# Side-chain replacements in a minibinder against RimM

An aromatic tyrosine, set beside leucines in a helix near the C-terminus, marks the binding site examined here on the bacterial ribosome maturation factor RimM. All structures and binding effects below were computed, not measured in a laboratory.

Target sequence: MQLEDCFYFGKVIKTHGIKGEISIRIDADEPAAYKQLEFILLEINKKLIPFFIQSLKLNGNKAYVKLQDIETVEKAAEMATLDIYLPIEFLPKLTGNKFYFHEVPGYKVVDEISGLIGKIEKVLEYPSQSIFQIFKNEKEILIPIQDEVIIKVDRRSKTIYIKAPDGLIDLYLNS

Starting binder, 65 residues: MYYWRNNKGPGMLTVPEAFEIVKKVKKKLKKILSEKYFKKAEKAINEAFKKAARNGELYKMRELL

Backbone model:
Amino acid sequence: MQLEDCFYFGKVIKTHGIKGEISIRIDADEPAAYKQLEFILLEINKKLIPFFIQSLKLNGNKAYVKLQDIETVEKAAEMATLDIYLPIEFLPKLTGNKFYFHEVPGYKVVDEISGLIGKIEKVLEYPSQSIFQIFKNEKEILIPIQDEVIIKVDRRSKTIYIKAPDGLIDLYLNS
Amino acid sequence: MYYWRNNKGPGMLTVPEAFEIVKKVKKKLKKILSEKYFKKAEKAINEAFKKAARNGELYKMRELL
Repeated sequence: MQLEDCFYFGKVIKTHGIKGEISIRIDADEPAAYKQLEFILLEINKKLIPFFIQSLKLNGNKAYVKLQDIETVEKAAEMATLDIYLPIEFLPKLTGNKFYFHEVPGYKVVDEISGLIGKIEKVLEYPSQSIFQIFKNEKEILIPIQDEVIIKVDRRSKTIYIKAPDGLIDLYLNS
Repeated sequence: MYYWRNNKGPGMLTVPEAFEIVKKVKKKLKKILSEKYFKKAEKAINEAFKKAARNGELYKMRELL
């Protein structure tokens, strides 16, 4: 499985117990959404290797995990410090106006005043604010991502409805 | 993630904050400059704003004040 099809989930911290369990730190949002994980991917020598989960006990952002065929503390110790990835398809589905930044490229953007302003190329992420990079033909329009701007995310039509700050779209269109 | 927002450090600006600076500067220049020179200044300011937004450098818009 290629890294581009996965997201960083967390890290193996250390062994747990004497029967090959490991403790992991979960760095993904909402750890409770992952109670039913069937496998994890461990990065070994720049490759993502699947390990099937026999049992998982979640506690906040940490978990004790029993991996299939890992039965000794020595084998578990080999996994300490490895980075953990999951397939993107394992991400919990978001509803309402919440969305993952990776899911919105290609979405149409419709402003309540200006109408269709283009399609999202990508999300630009900065410490102060994240921004939709939108193109209509060759014209670039940058729209801030914030609650006051995002009106509705329609996943069925792949459309995001916005109310842009007054005059901002005009600045980009009149270049 | 839609709701991720880092605490803003000193001197950082969001797009709406930087855009308010741009609007204030344009309003002042429109009173001072002839229409021809105002349009040249407006074009330069708009290009600086767009580049700063694209590059995550909106804090530079304070230099217009």

That tyrosine, Tyr172, formed a nonpolar surface with Leu168, Leu171, Ile131 and Pro144. The binder covered it with Val15, Pro16 and Phe19 from helix 1, and Asn46, Phe49 and Lys50 from helix 2. Each trial was compared with the baseline, the best design up to that point.

## 1. Y2V

For binding to the target, Y2V was predicted to be neutral, and the baseline stood. In the binder's N-terminal loop, Tyr2 had grazed target Lys98, Phe99 and Phe101, while valine grazed Asp29, Phe99 and Tyr100. One loose arrangement apparently gave way to another.

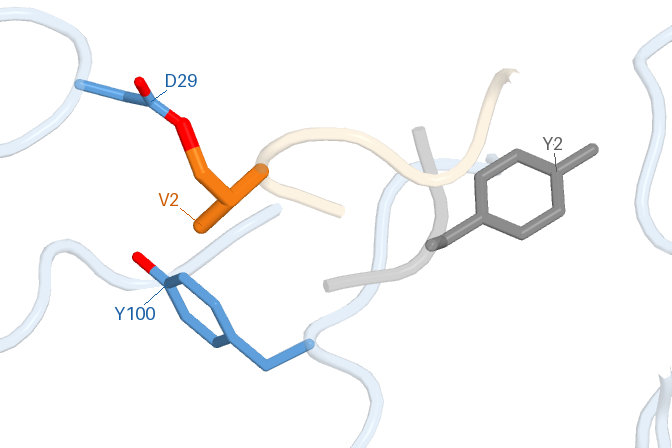
Y2V near target Asp29 and Tyr100, with the old binder overlaid on the new pose (old side chain gray, new orange, target residues blue). These views use one predicted model apiece and draw its polar contacts as dashes; only those that persist from model to model count as bonds in the text.

## 2. V15Y and G56N

After V15Y and G56N, predicted affinity was level with the baseline, and neither was kept. Tyr15 retained valine's contacts and added hydrogen bonds to target Tyr172 and the Leu142 backbone, while loop residue Asn56 settled against target Tyr126. Binder Thr14 and Phe49 lost their packing on Gln129 and Tyr172, respectively, perhaps offsetting the gains.

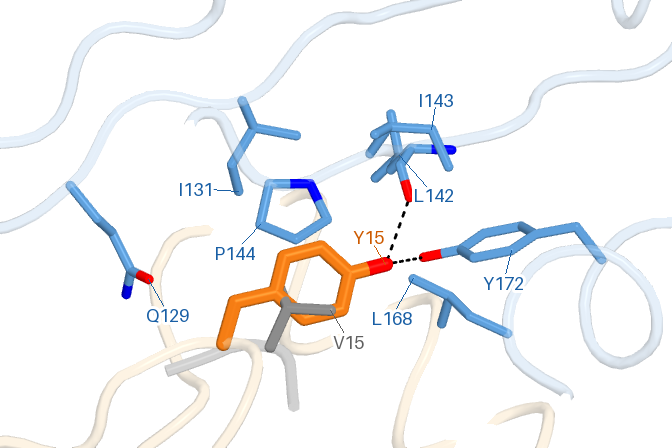
V15Y among target Ile131, Leu142, Pro144 and Tyr172.

## 3. P16F, R54K and G56F

When P16F, R54K and G56F were modeled, the complex was destabilized, so all were dropped. Phe16 lay on target Pro165 instead of Pro144, and binder Val15 lost Leu168. In helix 2, Lys54 preserved arginine's salt bridge to target Glu140, while Phe56 rested on Tyr126 and Pro127. Disturbed packing of helix 1 may have outweighed the added contacts.

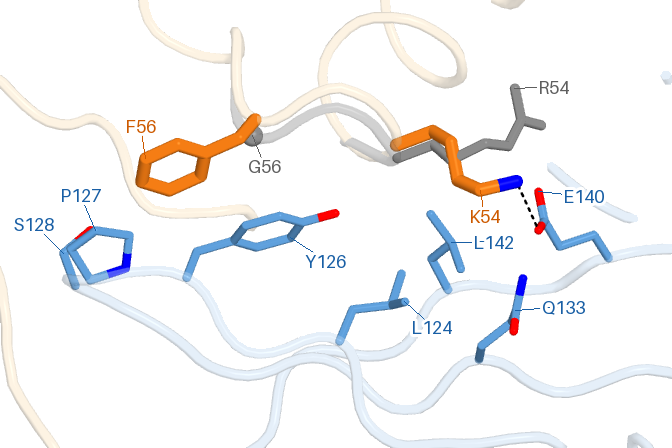
R54K and G56F near target Tyr126, Pro127 and Glu140.

## 4. P16E and F19R

With P16E and F19R in place, the binder was predicted to fall far short of the baseline, and both were discarded. No reliable binding geometry emerged. Pro16 had covered target Pro144, and Phe19 had covered Gly167, Leu168 and Leu171. Charged groups probably suited this surface poorly, since burying them sheds water without supplying a partner.

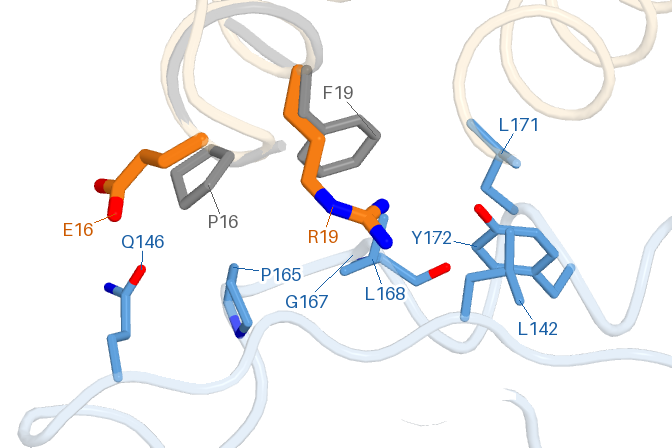
F19R and P16E overlaid on the earlier pose, near target Pro165, Leu168 and Leu171.

## 5. V15W and A53I

Put simply, V15W and A53I made the binder stick far less tightly in the model, and were rejected. The complex could not be confidently placed. Val15 had nestled against target Ile131, Pro144 and Leu168, and Ala53 in helix 2 had brushed Ile131, Leu142 and Tyr172. Enlarging both may have crowded this patch, although tyrosine had fitted at position 15.

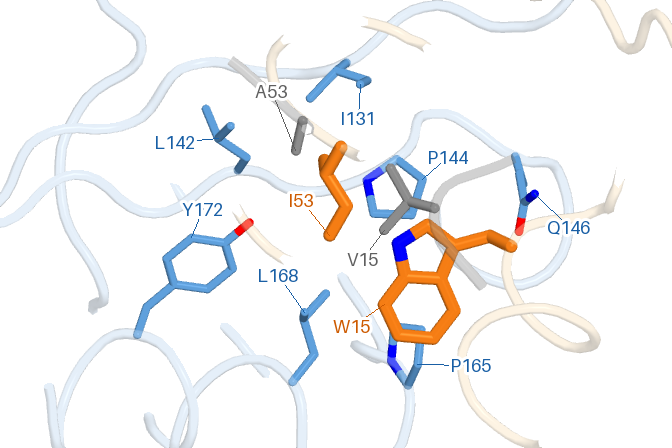
V15W and A53I near target Ile131, Leu142, Leu168 and Tyr172.

## 6. T14N

In a word, the prediction for T14N was better, and this design became the baseline. Both threonine and asparagine lay against target Gln129, so the contacts did not explain the gain. Asparagine often caps the start of a helix and may have steadied helix 1, which begins at the next residue.

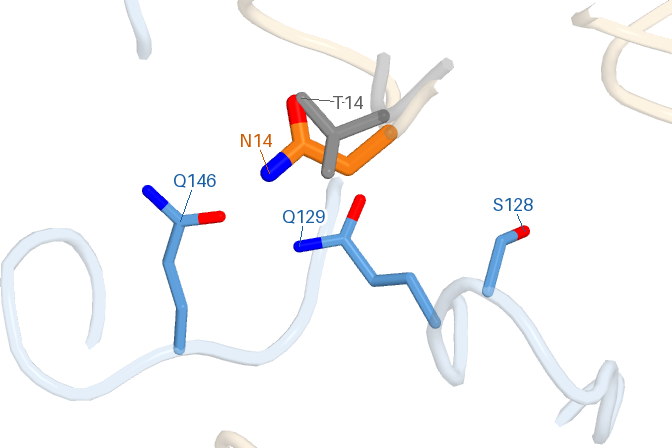
T14N beside target Ser128, Gln129 and Gln146.

## 7. N46I, R54L and N55W

For binding, N46I, R54L and N55W were predicted to be strongly detrimental, and none was retained. The position of the binder became uncertain. Along helix 2, Asn46 had met target Leu171, Arg54 had paired with Glu140, and Asn55 had skimmed Tyr126. Leucine cannot form a salt bridge, a plausible but unisolated cause.

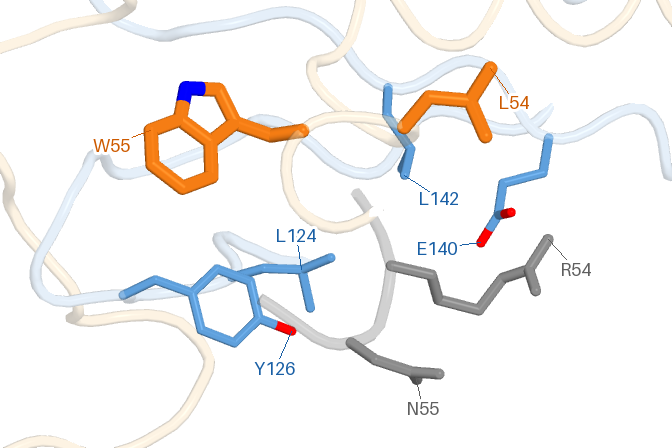
R54L and N55W overlaid on the earlier pose, near target Tyr126 and Glu140.

## 8. G9P

After G9P, computed affinity remained on a par with the baseline, which was unchanged. Gly9 in the binder's loop had no lasting contact, whereas proline leaned on target Pro127. This small nonpolar contact evidently added little.

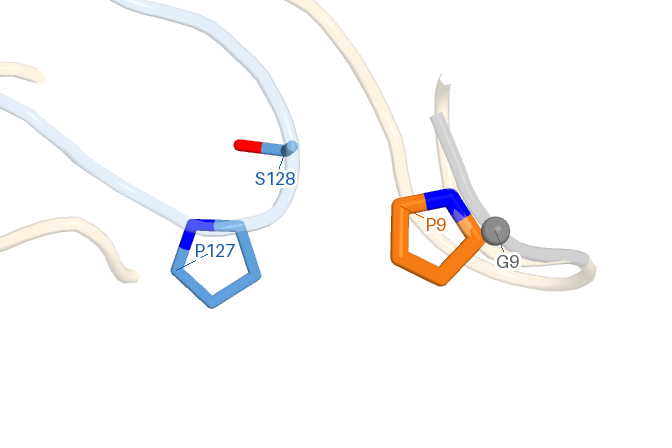
G9P beside target Pro127 and Ser128.

## 9. M1W and G9P

When M1W and G9P were modeled, the complex was essentially unaffected, and the pair was not adopted. Pro9 again met target Pro127. Met1 had brushed target Phe101 and Glu125; tryptophan also reached Asp27, Tyr100 and His102, but only glancingly, probably burying little of its ring.

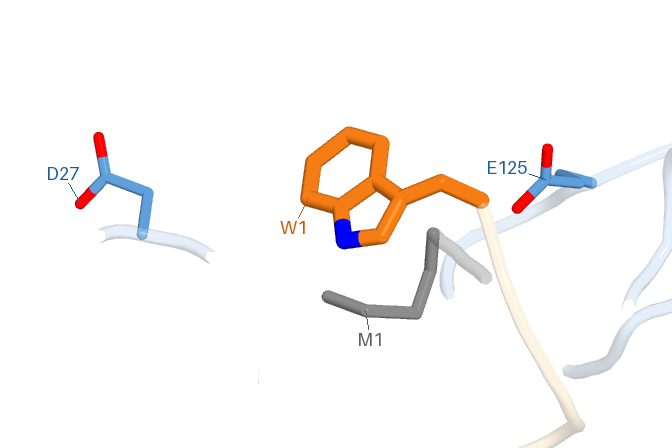
M1W near target Asp27 and Glu125.

## 10. Y3R, W4R and P16A

With Y3R, W4R and P16A in place, the modeled binder greatly underperformed the baseline, and all were dropped. Trp4 had packed against target Asn97, Phe99, Phe101, Ile145 and Gln146 and hydrogen-bonded to Asp147; arginine held none of these. Ala16 lost target Pro144, and position 3 moved from Leu94 to Phe101. Losing the tryptophan anchor was likely a major cost.

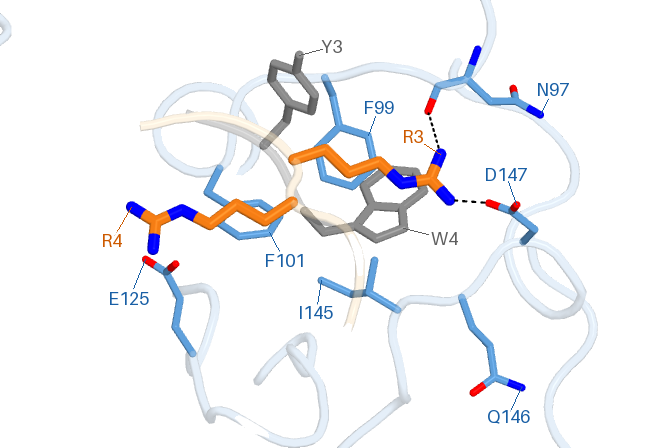
W4R and Y3R near target Phe99, Phe101, Ile145 and Asp147.

## 11. M1V, P16F and N55R

M1V, P16F and N55R loosened predicted binding and were not carried forward. Val1 packed on target Tyr100, and Arg55, like asparagine, only skimmed Tyr126. Phe16 left Pro144 for target Glu148, Val149, Ala164 and Pro165. The binder shifted, and Val15 lost Ile131 and its backbone hydrogen bond to Gln129. As in trial 3, the large ring may have displaced helix 1.

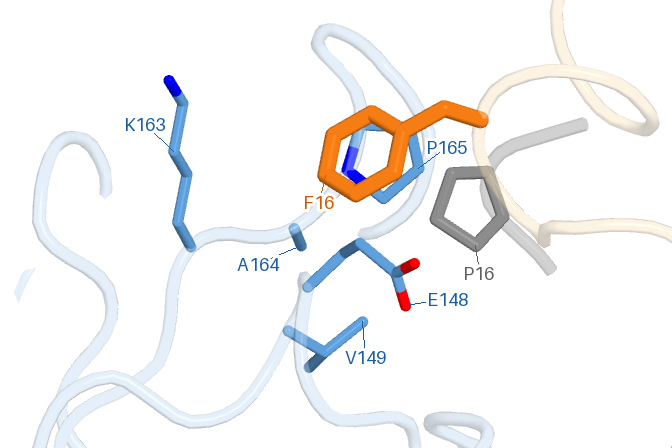
P16F near target Glu148, Val149 and Pro165, with the old binder overlaid on the new pose.

## 12. N6E, E47R and K50Y

The computed verdict on N6E, E47R and K50Y was worse, leaving the baseline intact. Lys50 had stretched across target Leu171 and Tyr172 to hydrogen-bond with Ser175. Tyrosine kept Tyr172 but turned toward Leu142 and hydrogen-bonded to Glu140. Positions 6 and 47 made at most faint contact before or after, so losing the lysine's reach was a plausible cause.

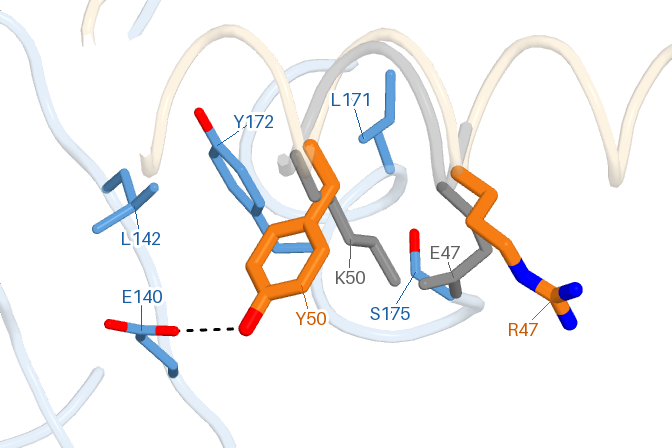
K50Y and E47R near target Glu140, Leu171, Tyr172 and Ser175.

## 13. V15I

For binding to RimM, V15I was computed to be neutral and was not retained. Isoleucine reproduced valine's backbone hydrogen bond to target Gln129 and its packing on Ile131, Pro144 and Leu168. The extra carbon seemed to fit without adding much.

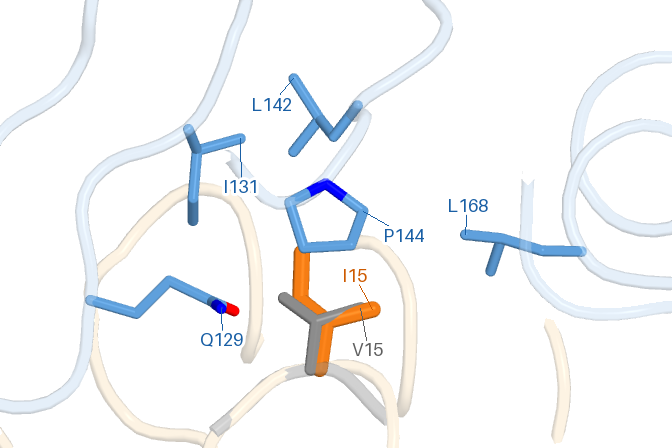
V15I among target Gln129, Ile131, Pro144 and Leu168.

## 14. V15I and I32E

After V15I and I32E, the binder showed a predicted gain in affinity, and both entered the baseline. Ile15 again kept valine's contacts. Since V15I alone was neutral, the gain pointed to I32E, by itself or in combination. Position 32 in helix 1 had no steady contact with RimM in either form, so the interface offered no explanation.

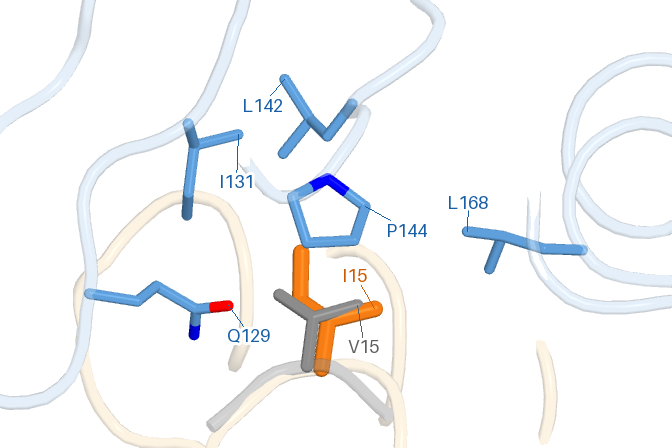
V15I beside target Ile131, Leu142, Pro144 and Leu168.

## 15. K50A and R54Y

When K50A and R54Y were modeled, the complex was severely destabilized, and both were rejected. No dependable binding mode was found. Alanine is too short to reach target Ser175 as Lys50 had, and tyrosine lacks the charge that paired Arg54 with Glu140. Helix 2 probably lost its polar anchoring.

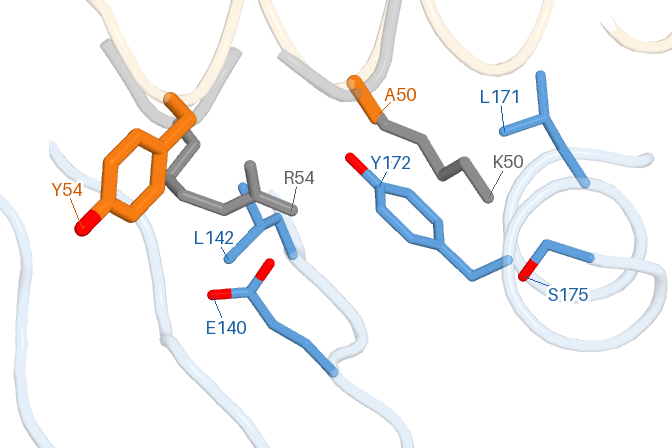
R54Y and K50A overlaid on the earlier pose, near target Glu140, Tyr172 and Ser175.

## 16. Y3L, G9P and F19L

With Y3L, G9P and F19L in place, the binder was predicted to outbind the baseline, and all were kept. Tyr3 had grazed target Phe99 and Phe101, whereas leucine packed on Lys98; Pro9 met Pro127. Leu19 kept target Leu168 but exchanged Gly167 and Leu171 for Pro165, and binder Lys23 gained a hydrogen bond to the Asp166 backbone. G9P had been neutral earlier, hinting that one or both leucines improved the fit.

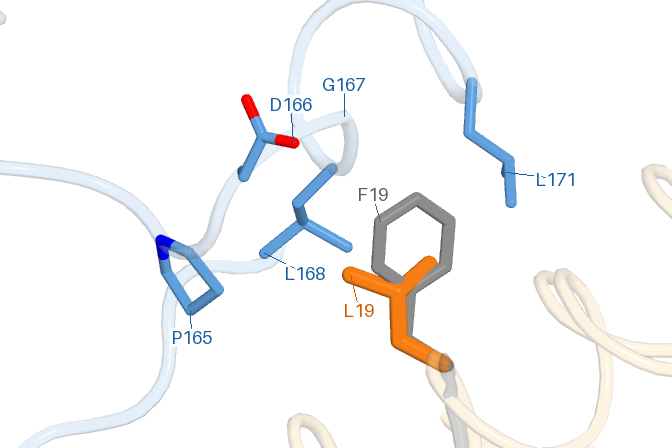
F19L near target Pro165, Asp166, Leu168 and Leu171.

## 17. Y2F and G56V

Put simply, Y2F and G56V weakened predicted binding, and neither was kept. In this baseline, Tyr2 packed on target Asp29, Glu30, Leu94, Lys98 and Tyr100 and hydrogen-bonded to Glu30. Phenylalanine, lacking the hydroxyl, met only Lys98 and Phe99, and binder Leu3 lost Lys98. Val56 added packing on target Tyr126. Unlike in trial 1, Tyr2 was well seated, which may explain why replacing it now appeared costly.

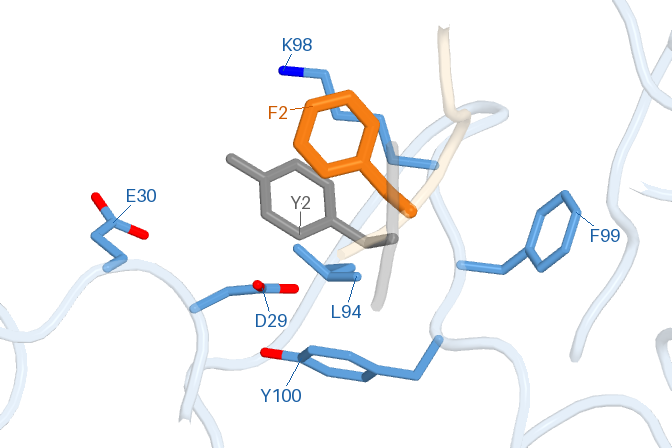
Y2F near target Glu30, Lys98, Phe99 and Tyr100.

## What RimM wants from a binder

The best design came from trial 16 and carried Y3L, G9P, T14N, V15I, F19L and I32E. Its predicted binding far exceeded that of the starting design, with a confidently modeled interface.

Final binder: MYLWRNNKPPGMLNIPEALEIVKKVKKKLKKELSEKYFKKAEKAINEAFKKAARNGELYKMRELL

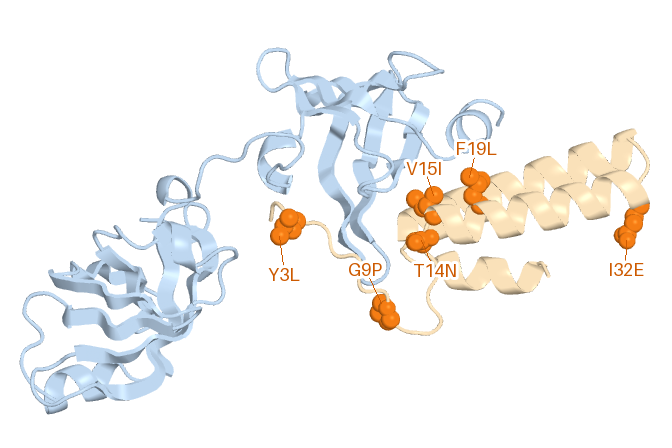
The final complex, with RimM pale blue, the binder pale orange and side chains differing from the start as orange spheres.

The predictions favored a nonpolar center: valine or isoleucine at binder position 15, proline at 16, leucine at 19 and phenylalanine at 49, together covering target Ile131, Pro144, Leu168, Leu171 and Tyr172. Long, positively charged side chains suited the rim, with Lys23 reaching target Asp166, Lys50 reaching Ser175 and Arg54 reaching Glu140. In the binder's N-terminal loop, Trp4 lay against target Phe99 and Phe101, and the Tyr2 hydroxyl engaged Glu30. Asparagine at 14 was also favored, as was glutamate at 32 alongside Ile15, though contacts explained neither.

The predictions argued against charges at binder positions 16 and 19, a large ring at 16, enlarging 15 and 53 together, and giving up Trp4, Lys50 or the positive charge at 54. These warnings came from combined replacements, so each individual contribution remained an inference.